The starting design is a nanobody modelled against the helices and N-terminal stretch of prefoldin subunit beta from an Archaeoglobi archaeon.

Target sequence: MAARELSPELQHRLQQLQQIYNQLQALISQKTQIELMLRETENALRELEKLGDDAEVYKNLGSIMLRVEKKKLEDELREKKEDLEVRVKTLERQEKKLQERYRTLEEQIRSSMGLGAPSGG

Starting nanobody: EVQLVESGGGQVETGGSLRLSCQASGSVSSIVMTAWFRQRPGKEREFVATIFPATGATTYGSSVKGRFTISRDNAKSTVYLQMNSLKPEDTAVYYCYANYNGNESWGQGTQVTVSS

Folding the sequences together gives this model.
């Protein structure tokens, strides 16, 4: 009973739609990770600002923690924050573009289905 | 791979209602589009309705628009076709269709008969 297939053109557009959706999901995942890093950086800066200049502070490198100068750590974290903010903004712009492409292609496919008989494709 | 099983067909009087179900199994997360088609006696298979699971967007064939509603239950991997105000010309075998990863699956079909 499954001998009749949709037109090759429609199937190609559905494959394109799948590809855009996969790209969008990967980008949303990347944006979420960068946003978490940004929030952690902001929290660290807020806590460092509460400490005195002579406070012992440590930088976490994973398997070790290094004692560092408070002001140097603050400067490093501010630079990291600025970099993360730019990356989030870039990912948001890319996300909007992919969403628009998805909706446009989806509407074209739906239009084609509503107009096309199997012989018209 | 995706397998589709239709149910809910039967005989109903003109003006009546019927609800078809299409349960998907297998690689259901890969489905980009689900649709219903029908084949009326002596005619080619024709488009009835479609739904895109990512957005919930739907489209209907002109002969059923306003009378039929396609919907989806994500938790059950099931797509429904609510058919209201049925007419004798709706008598057909109704097929569920899915497109996934560049592949297609069709169900075996369920008979709907609308009597005068």
């Amino acid at each position: 009973m499954a001998a009749r297939e949709l037109s090759p053109e429609l199937q190609h557009r559905l494959q394109q739609l799948q590809q855009i959706y996969n790209q969008l999901q990967a980008l949303i995942s990347q944006k979420t990770q960068i946003e978490l890093m940004l929030r952690e950086t902001e929290n660290a800066l807020r806590e460092l600002e509460k400490l005195g200049d002579d406070a012992e502070v440590y930088k976490n490198l994973g398997s070790i923690m290094l004692r560092v100068e408070k002001k140097k750590l603050e400067d490093e974290l501010r630079e990291k924050k600025e970099d993360l903010e730019v990356r989030v903004k870039t990912l948001e712009r890319q996300e909007k573009k992919l969403q628009e492409r998805y909706r446009t292609l989806e509407e074209q496919i739906r239009s084609s289905m509503g107009l096309g008989a199997p012989s018209g494709g | 791979e995706v397998q589709l099983v239709e149910s809910g067909g039967g005989q109903v009087e003109t003006g009546g209602s019927l609800r078809l179900s299409c349960q998907a199994s297998g690689s259901v997360s890969s489905i980009v589009m689900t649709a219903w088609f029908r084949q009326r006696p002596g005619k080619e298979r024709e488009f009835v309705a479609t739904i895109f699971p990512a957005t919930g967007a739907t489209t209907y064939g002109s002969s059923v628009k306003g009378r039929f509603t396609i919907s989806r239950d994500n938790a059950k991997s099931t797509v429904y076709l609510q058919m209201n105000s049925l007419k004798p010309e709706d008598t057909a075998v109704y097929y569920c269709y899915a497109n996934y990863n560049g592949n297609e699956s069709w169900g075996q079909g369920t008979q709907v008969t609308v009597s005068s």

Residues are numbered sequentially along each chain, not by an antibody scheme. The binder's CDR1 rests on target Leu14, Leu17 and Met113. In CDR2, Phe52 sits among target Leu17, Glu106, Ile109 and Arg110, while CDR3 and part of the framework meet the target around Leu6. All structures and binding outcomes here are computer predictions, not measurements.

## T50Y+A57S

What does T50Y+A57S do in CDR2?

The mutant underperforms in silico, so the starting design stays. Binder Thr50 lies against target Met113, and Ala57 against target Arg110. Tyrosine may be too bulky, or serine a poorer packing partner, but the mutant cannot be placed reliably enough to tell.

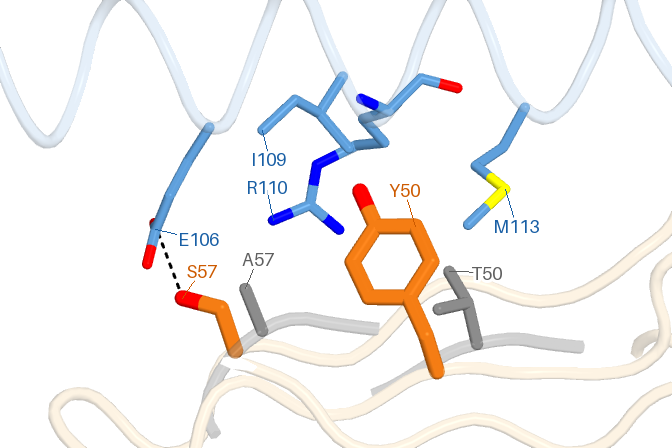
T50Y+A57S near target Arg110 and Met113, with old side chains gray, new ones orange and target residues blue. Only one of the repeated predictions is pictured each time, with dashes for its possible hydrogen bonds; the discussion ignores those that don't recur across predictions.

## F52Y+A54I

How does the design respond to F52Y+A54I?

Predicted affinity decreases sharply, and the pair is dropped. The binder's Phe52 ring contacts target Leu17, Glu106, Ile109 and Arg110, while Ala54 meets target Tyr21. Burying a hydroxyl could be costly, as could fitting a branched isoleucine, but with no dependable pose the cause stays open.

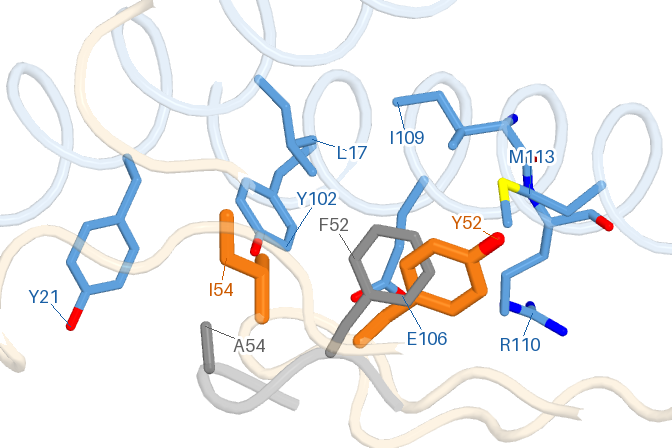
F52Y+A54I laid onto the earlier design's pose, near target Leu17, Tyr21 and Ile109.

## V32I+Y100N

What follows from V32I+Y100N, in CDR1 and CDR3?

The modelled interface improves, making this the best design so far. Binder Val32 touches target Leu14 and Leu17, whereas Ile32 meets Leu17, Gln18 and Tyr21. Binder Tyr100 has no consistent partner, and Asn100 only grazes target Gln18. Isoleucine's longer hydrophobic reach along the helix is a plausible explanation, though neither substitution is tested alone.

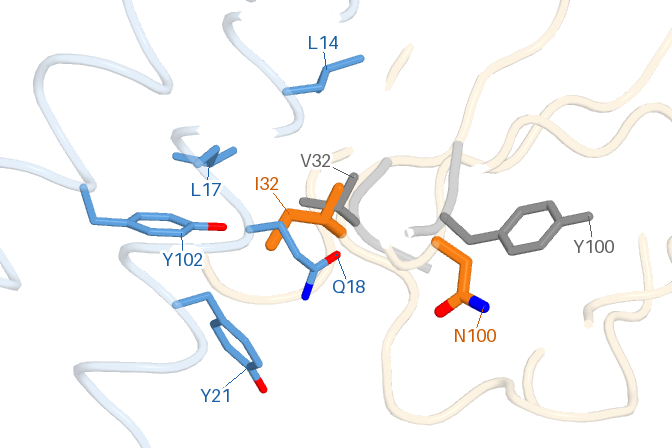
V32I+Y100N beside target Leu14, Leu17, Gln18 and Tyr21.

## F52M

What happens when F52M exchanges a ring for a flexible chain?

The substitution is expected to reduce affinity greatly and is not kept. Binder Met52 still meets target Glu106 and Arg110 but loses Leu17 and Ile109. Hydrophobicity alone seems insufficient: the broad, rigid ring probably bridges the two helices in a way methionine does not.

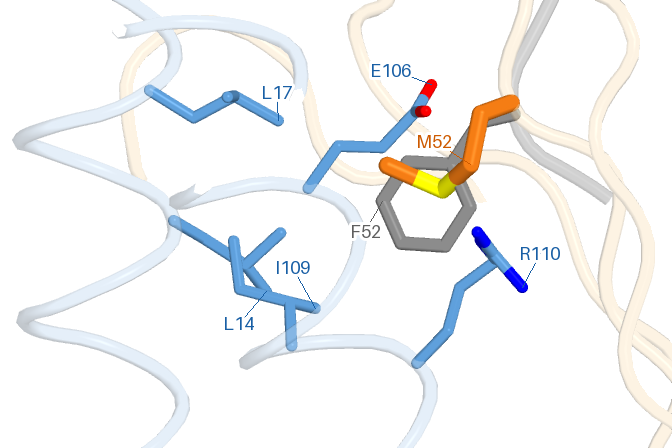
F52M among target Leu17, Glu106, Ile109 and Arg110.

## Y97M+N99K

How does Y97M+N99K fare in CDR3?

The modelled interface deteriorates severely, so both are discarded. Binder Tyr97 rests on target Leu6, while Met97 finds no stable contact. Lys99 retains asparagine's contact with target Leu14 and adds a hydrogen bond to Gln11, but binder Glu104 loses its hold on target Gln11 and the Leu6 backbone. Loosening around Leu6 may outweigh the new bond.

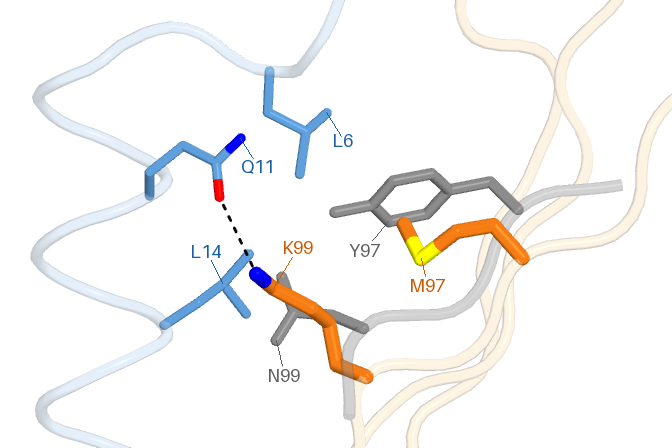
Y97M+N99K with target Leu6, Gln11 and Leu14.

## A57Y+T58H

What is the effect of A57Y+T58H?

This mutant underperforms by a wide margin in silico and is set aside. In CDR2, Ala57 lies against target Arg110, which binder Thr58 only brushes. Two rings might crowd that spot, although the mutant's placement is too uncertain to confirm it.

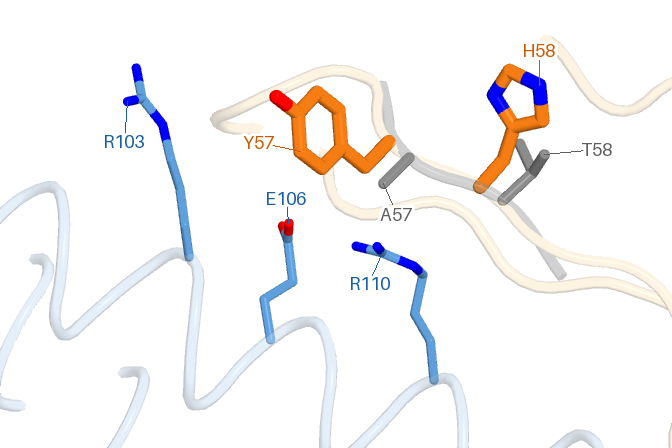
A57Y+T58H near target Arg103, Glu106 and Arg110.

## E104Q

Does removing a CDR3 charge with E104Q matter?

Predicted affinity is essentially unchanged, and the binder keeps Glu104. Glutamine preserves the contact with target Glu5 and the hydrogen bond to the Leu6 backbone, while losing Gln11. The negative charge appears dispensable.

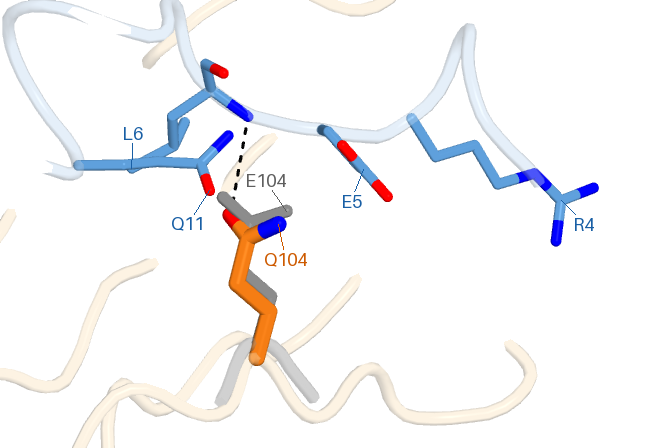
E104Q beside target Glu5, Leu6 and Gln11.

## A54Y

What comes of enlarging a CDR2 side chain with A54Y?

Predicted affinity increases, and the mutant becomes the best design so far. Binder Ala54 by now touches target Tyr21 and Tyr102. Tyr54 keeps both and also reaches target Leu24, with a shift in the binder's pose. Its ring probably covers this aromatic, hydrophobic patch more fully than a methyl group can.

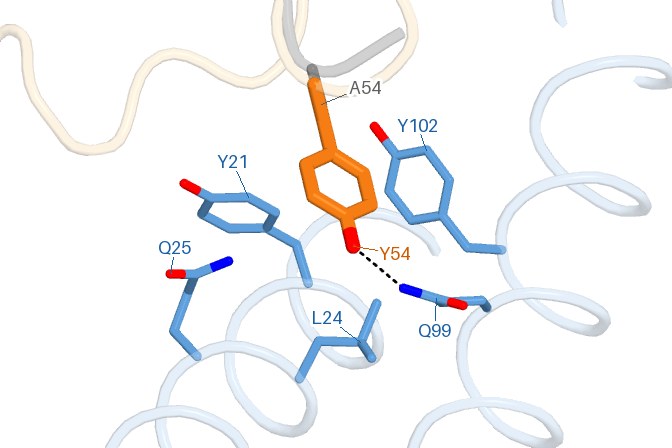
A54Y among target Tyr21, Leu24 and Tyr102.

## S30D+I32V

How does S30D+I32V in CDR1 compare?

It underperforms in silico and is not carried forward. Binder Asp30 keeps serine's backbone hydrogen bond to target Gln18. Ile32 here contacts target Leu17, Gln18, Tyr21 and Tyr102, but Val32 retains only Gln18. Lost packing would agree with the earlier V32I+Y100N result, though the added charge may contribute.

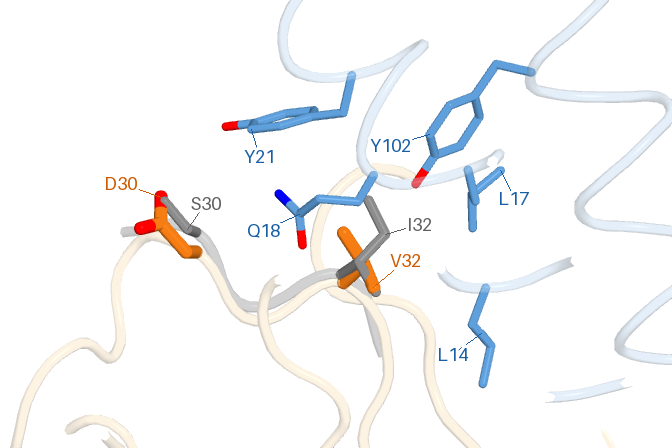
S30D+I32V near target Leu17, Gln18, Tyr21 and Tyr102.

## Y97K+E104H

What does Y97K+E104H do in CDR3?

The pair is expected to reduce affinity, so neither is adopted. Binder Lys97 still touches target Leu6, as tyrosine does. His104 avoids glutamate's like-charge approach to target Glu5 but gives up the hydrogen bond to the Leu6 backbone. Binder Phe37 also loses Leu6, again suggesting a looser hold on the N-terminal stretch.

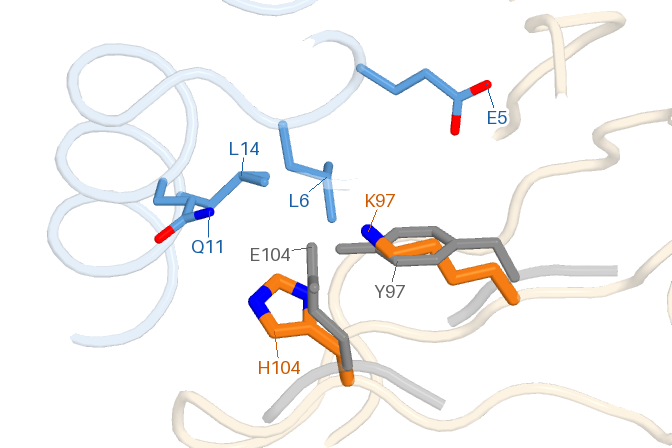
Y97K+E104H with target Glu5, Leu6 and Gln11.

## S29K+Y54K

Where do the lysines of S29K+Y54K leave the design?

The modelled interface deteriorates, and the best design so far stands. In CDR1, Ser29 skims target Tyr21, while Lys29 has no regular partner. Binder Lys54 keeps target Tyr21 but loses Leu24 and Tyr102. Removing the ring from that patch seems the likelier cause, although the substitutions are not separated.

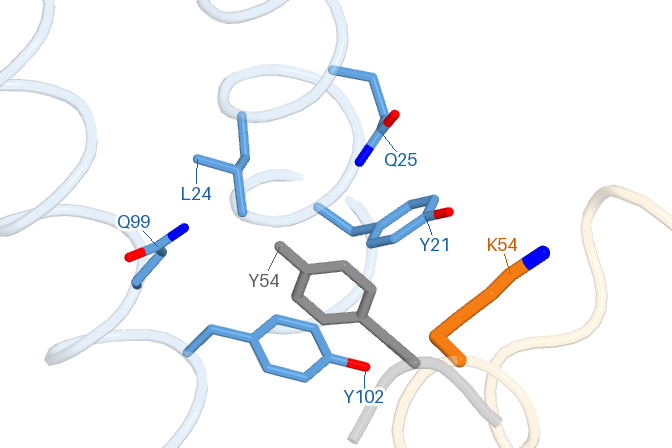
Y54K beside target Tyr21, Leu24 and Tyr102.

## F52V+T55N

What results from F52V+T55N in CDR2?

Predicted affinity decreases steeply, and both are rejected. Valine is much smaller than the binder's helix-bridging Phe52. Binder Thr55 lies against target Tyr102 and hydrogen-bonds to Glu106, an arrangement asparagine may disturb. No trustworthy pose emerges to show which matters more.

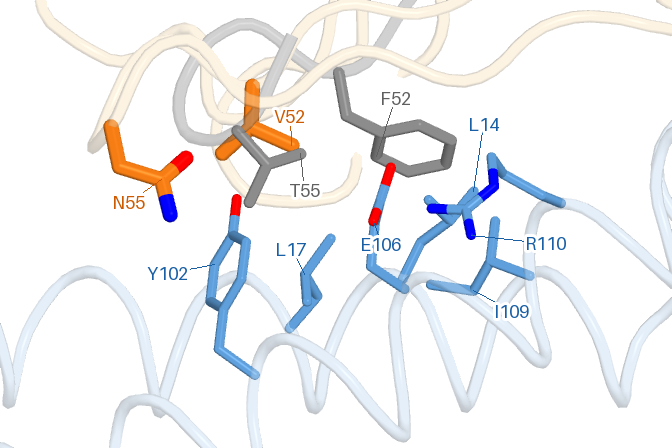
F52V+T55N near target Leu17, Tyr102, Glu106 and Ile109.

## F52I

How does a branched side chain perform in F52I?

The mutant underperforms in silico, so the binder retains Phe52. The pose shifts, and Ile52 touches target Tyr102, Glu106 and Arg110 but, like methionine, misses Leu17 and Ile109. New hydrogen bonds from binder Arg45 to the target backbone at Ala3 and Arg4 apparently do not make up the difference.

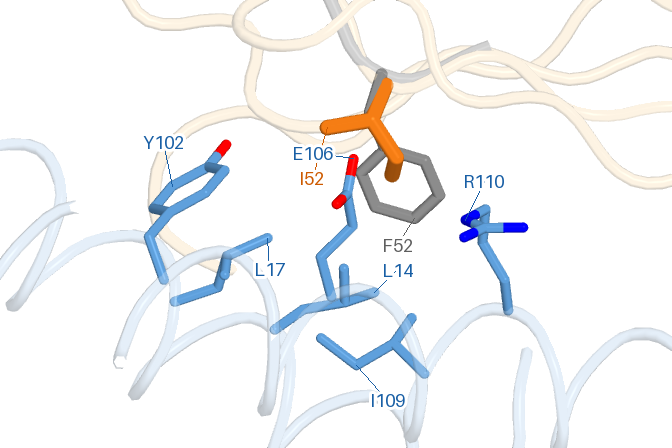
F52I among target Leu17, Tyr102, Glu106, Ile109 and Arg110.

## S30G

What changes when S30G removes a CDR1 side chain?

The modelled interface holds about level, and the substitution is not taken up. Binder Ser30 hydrogen-bonds to target Gln18 through its backbone, whereas Gly30 makes only a glancing contact. The serine side chain seems to contribute little.

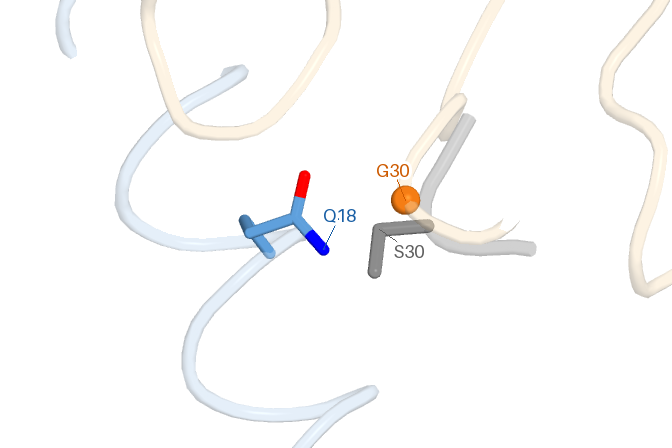
S30G next to target Gln18.

## S30G+N99Y

What happens with the combination S30G+N99Y?

It is expected to enhance affinity and becomes the best design so far. Binder Gly30 here keeps the backbone hydrogen bond to target Gln18. In CDR3, Tyr99 extends asparagine's contact with target Leu14 to Gln15 as well. Binder Ile32 also gains target Leu14, and binder Asn101 a hydrogen bond to target Asn22. Since S30G alone is neutral, tyrosine probably drives the gain, perhaps by covering more of the helix.

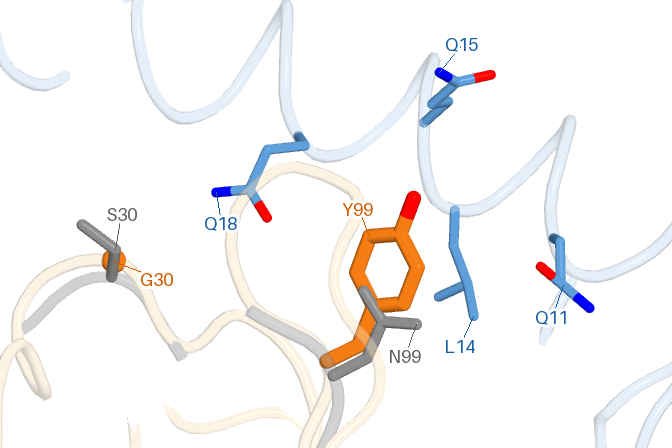
S30G+N99Y beside target Leu14, Gln15 and Gln18.

## T59S+E104Q

How does T59S+E104Q turn out?

Predicted affinity stays about the same, and neither is kept. In CDR2, Ser59 meets target Arg110 just as threonine does. Binder Gln104 removes the like charge near target Glu5 and hydrogen-bonds to Gln11 instead of the Leu6 backbone, changes that may cancel out.

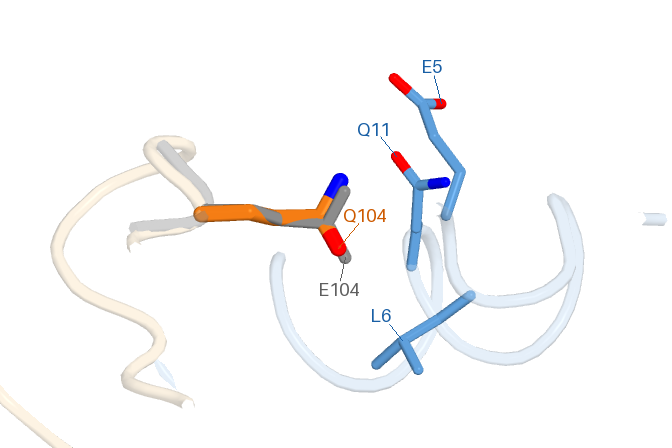
E104Q with target Glu5, Leu6 and Gln11.

## What this target wants

The best design overall carries S30G+V32I+A54Y+N99Y+Y100N. It far outperforms the start in silico, and its interface is predicted with moderate confidence.

Final nanobody: EVQLVESGGGQVETGGSLRLSCQASGSVSGIIMTAWFRQRPGKEREFVATIFPYTGATTYGSSVKGRFTISRDNAKSTVYLQMNSLKPEDTAVYYCYAYNNGNESWGQGTQVTVSS

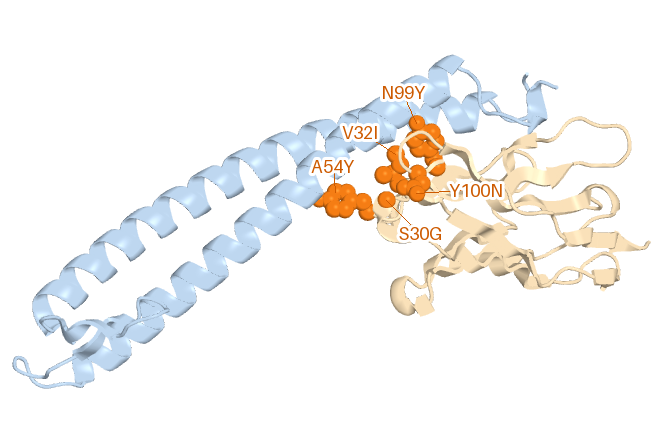
The whole final complex, with the target pale blue, the binder pale orange and side chains that differ from the start as orange spheres.

The predictions favor broad hydrophobic and aromatic coverage of the target's helices. Binder position 52 does best as phenylalanine, reaching target Leu17 and Ile109. Tyrosine at binder position 54 suits the target patch of Tyr21, Leu24 and Tyr102, and in the final model also hydrogen-bonds to Gln99. Binder Tyr99 and Ile32 appear to suit the target helix from Leu14 to Tyr21, though both arrive in paired substitutions.

Around target Leu6, the models favor keeping binder Tyr97 and a hydrogen-bonding glutamate or glutamine at 104. Binder position 30 tolerates serine or glycine, and 59 apparently threonine or serine. The predictions argue most clearly against aliphatic replacements for Phe52. On the less direct evidence of paired mutants, they also discourage lysine at binder positions 54, 97 and 99, and bulky rings at 50, 57 and 58, which face target Met113 and Arg110.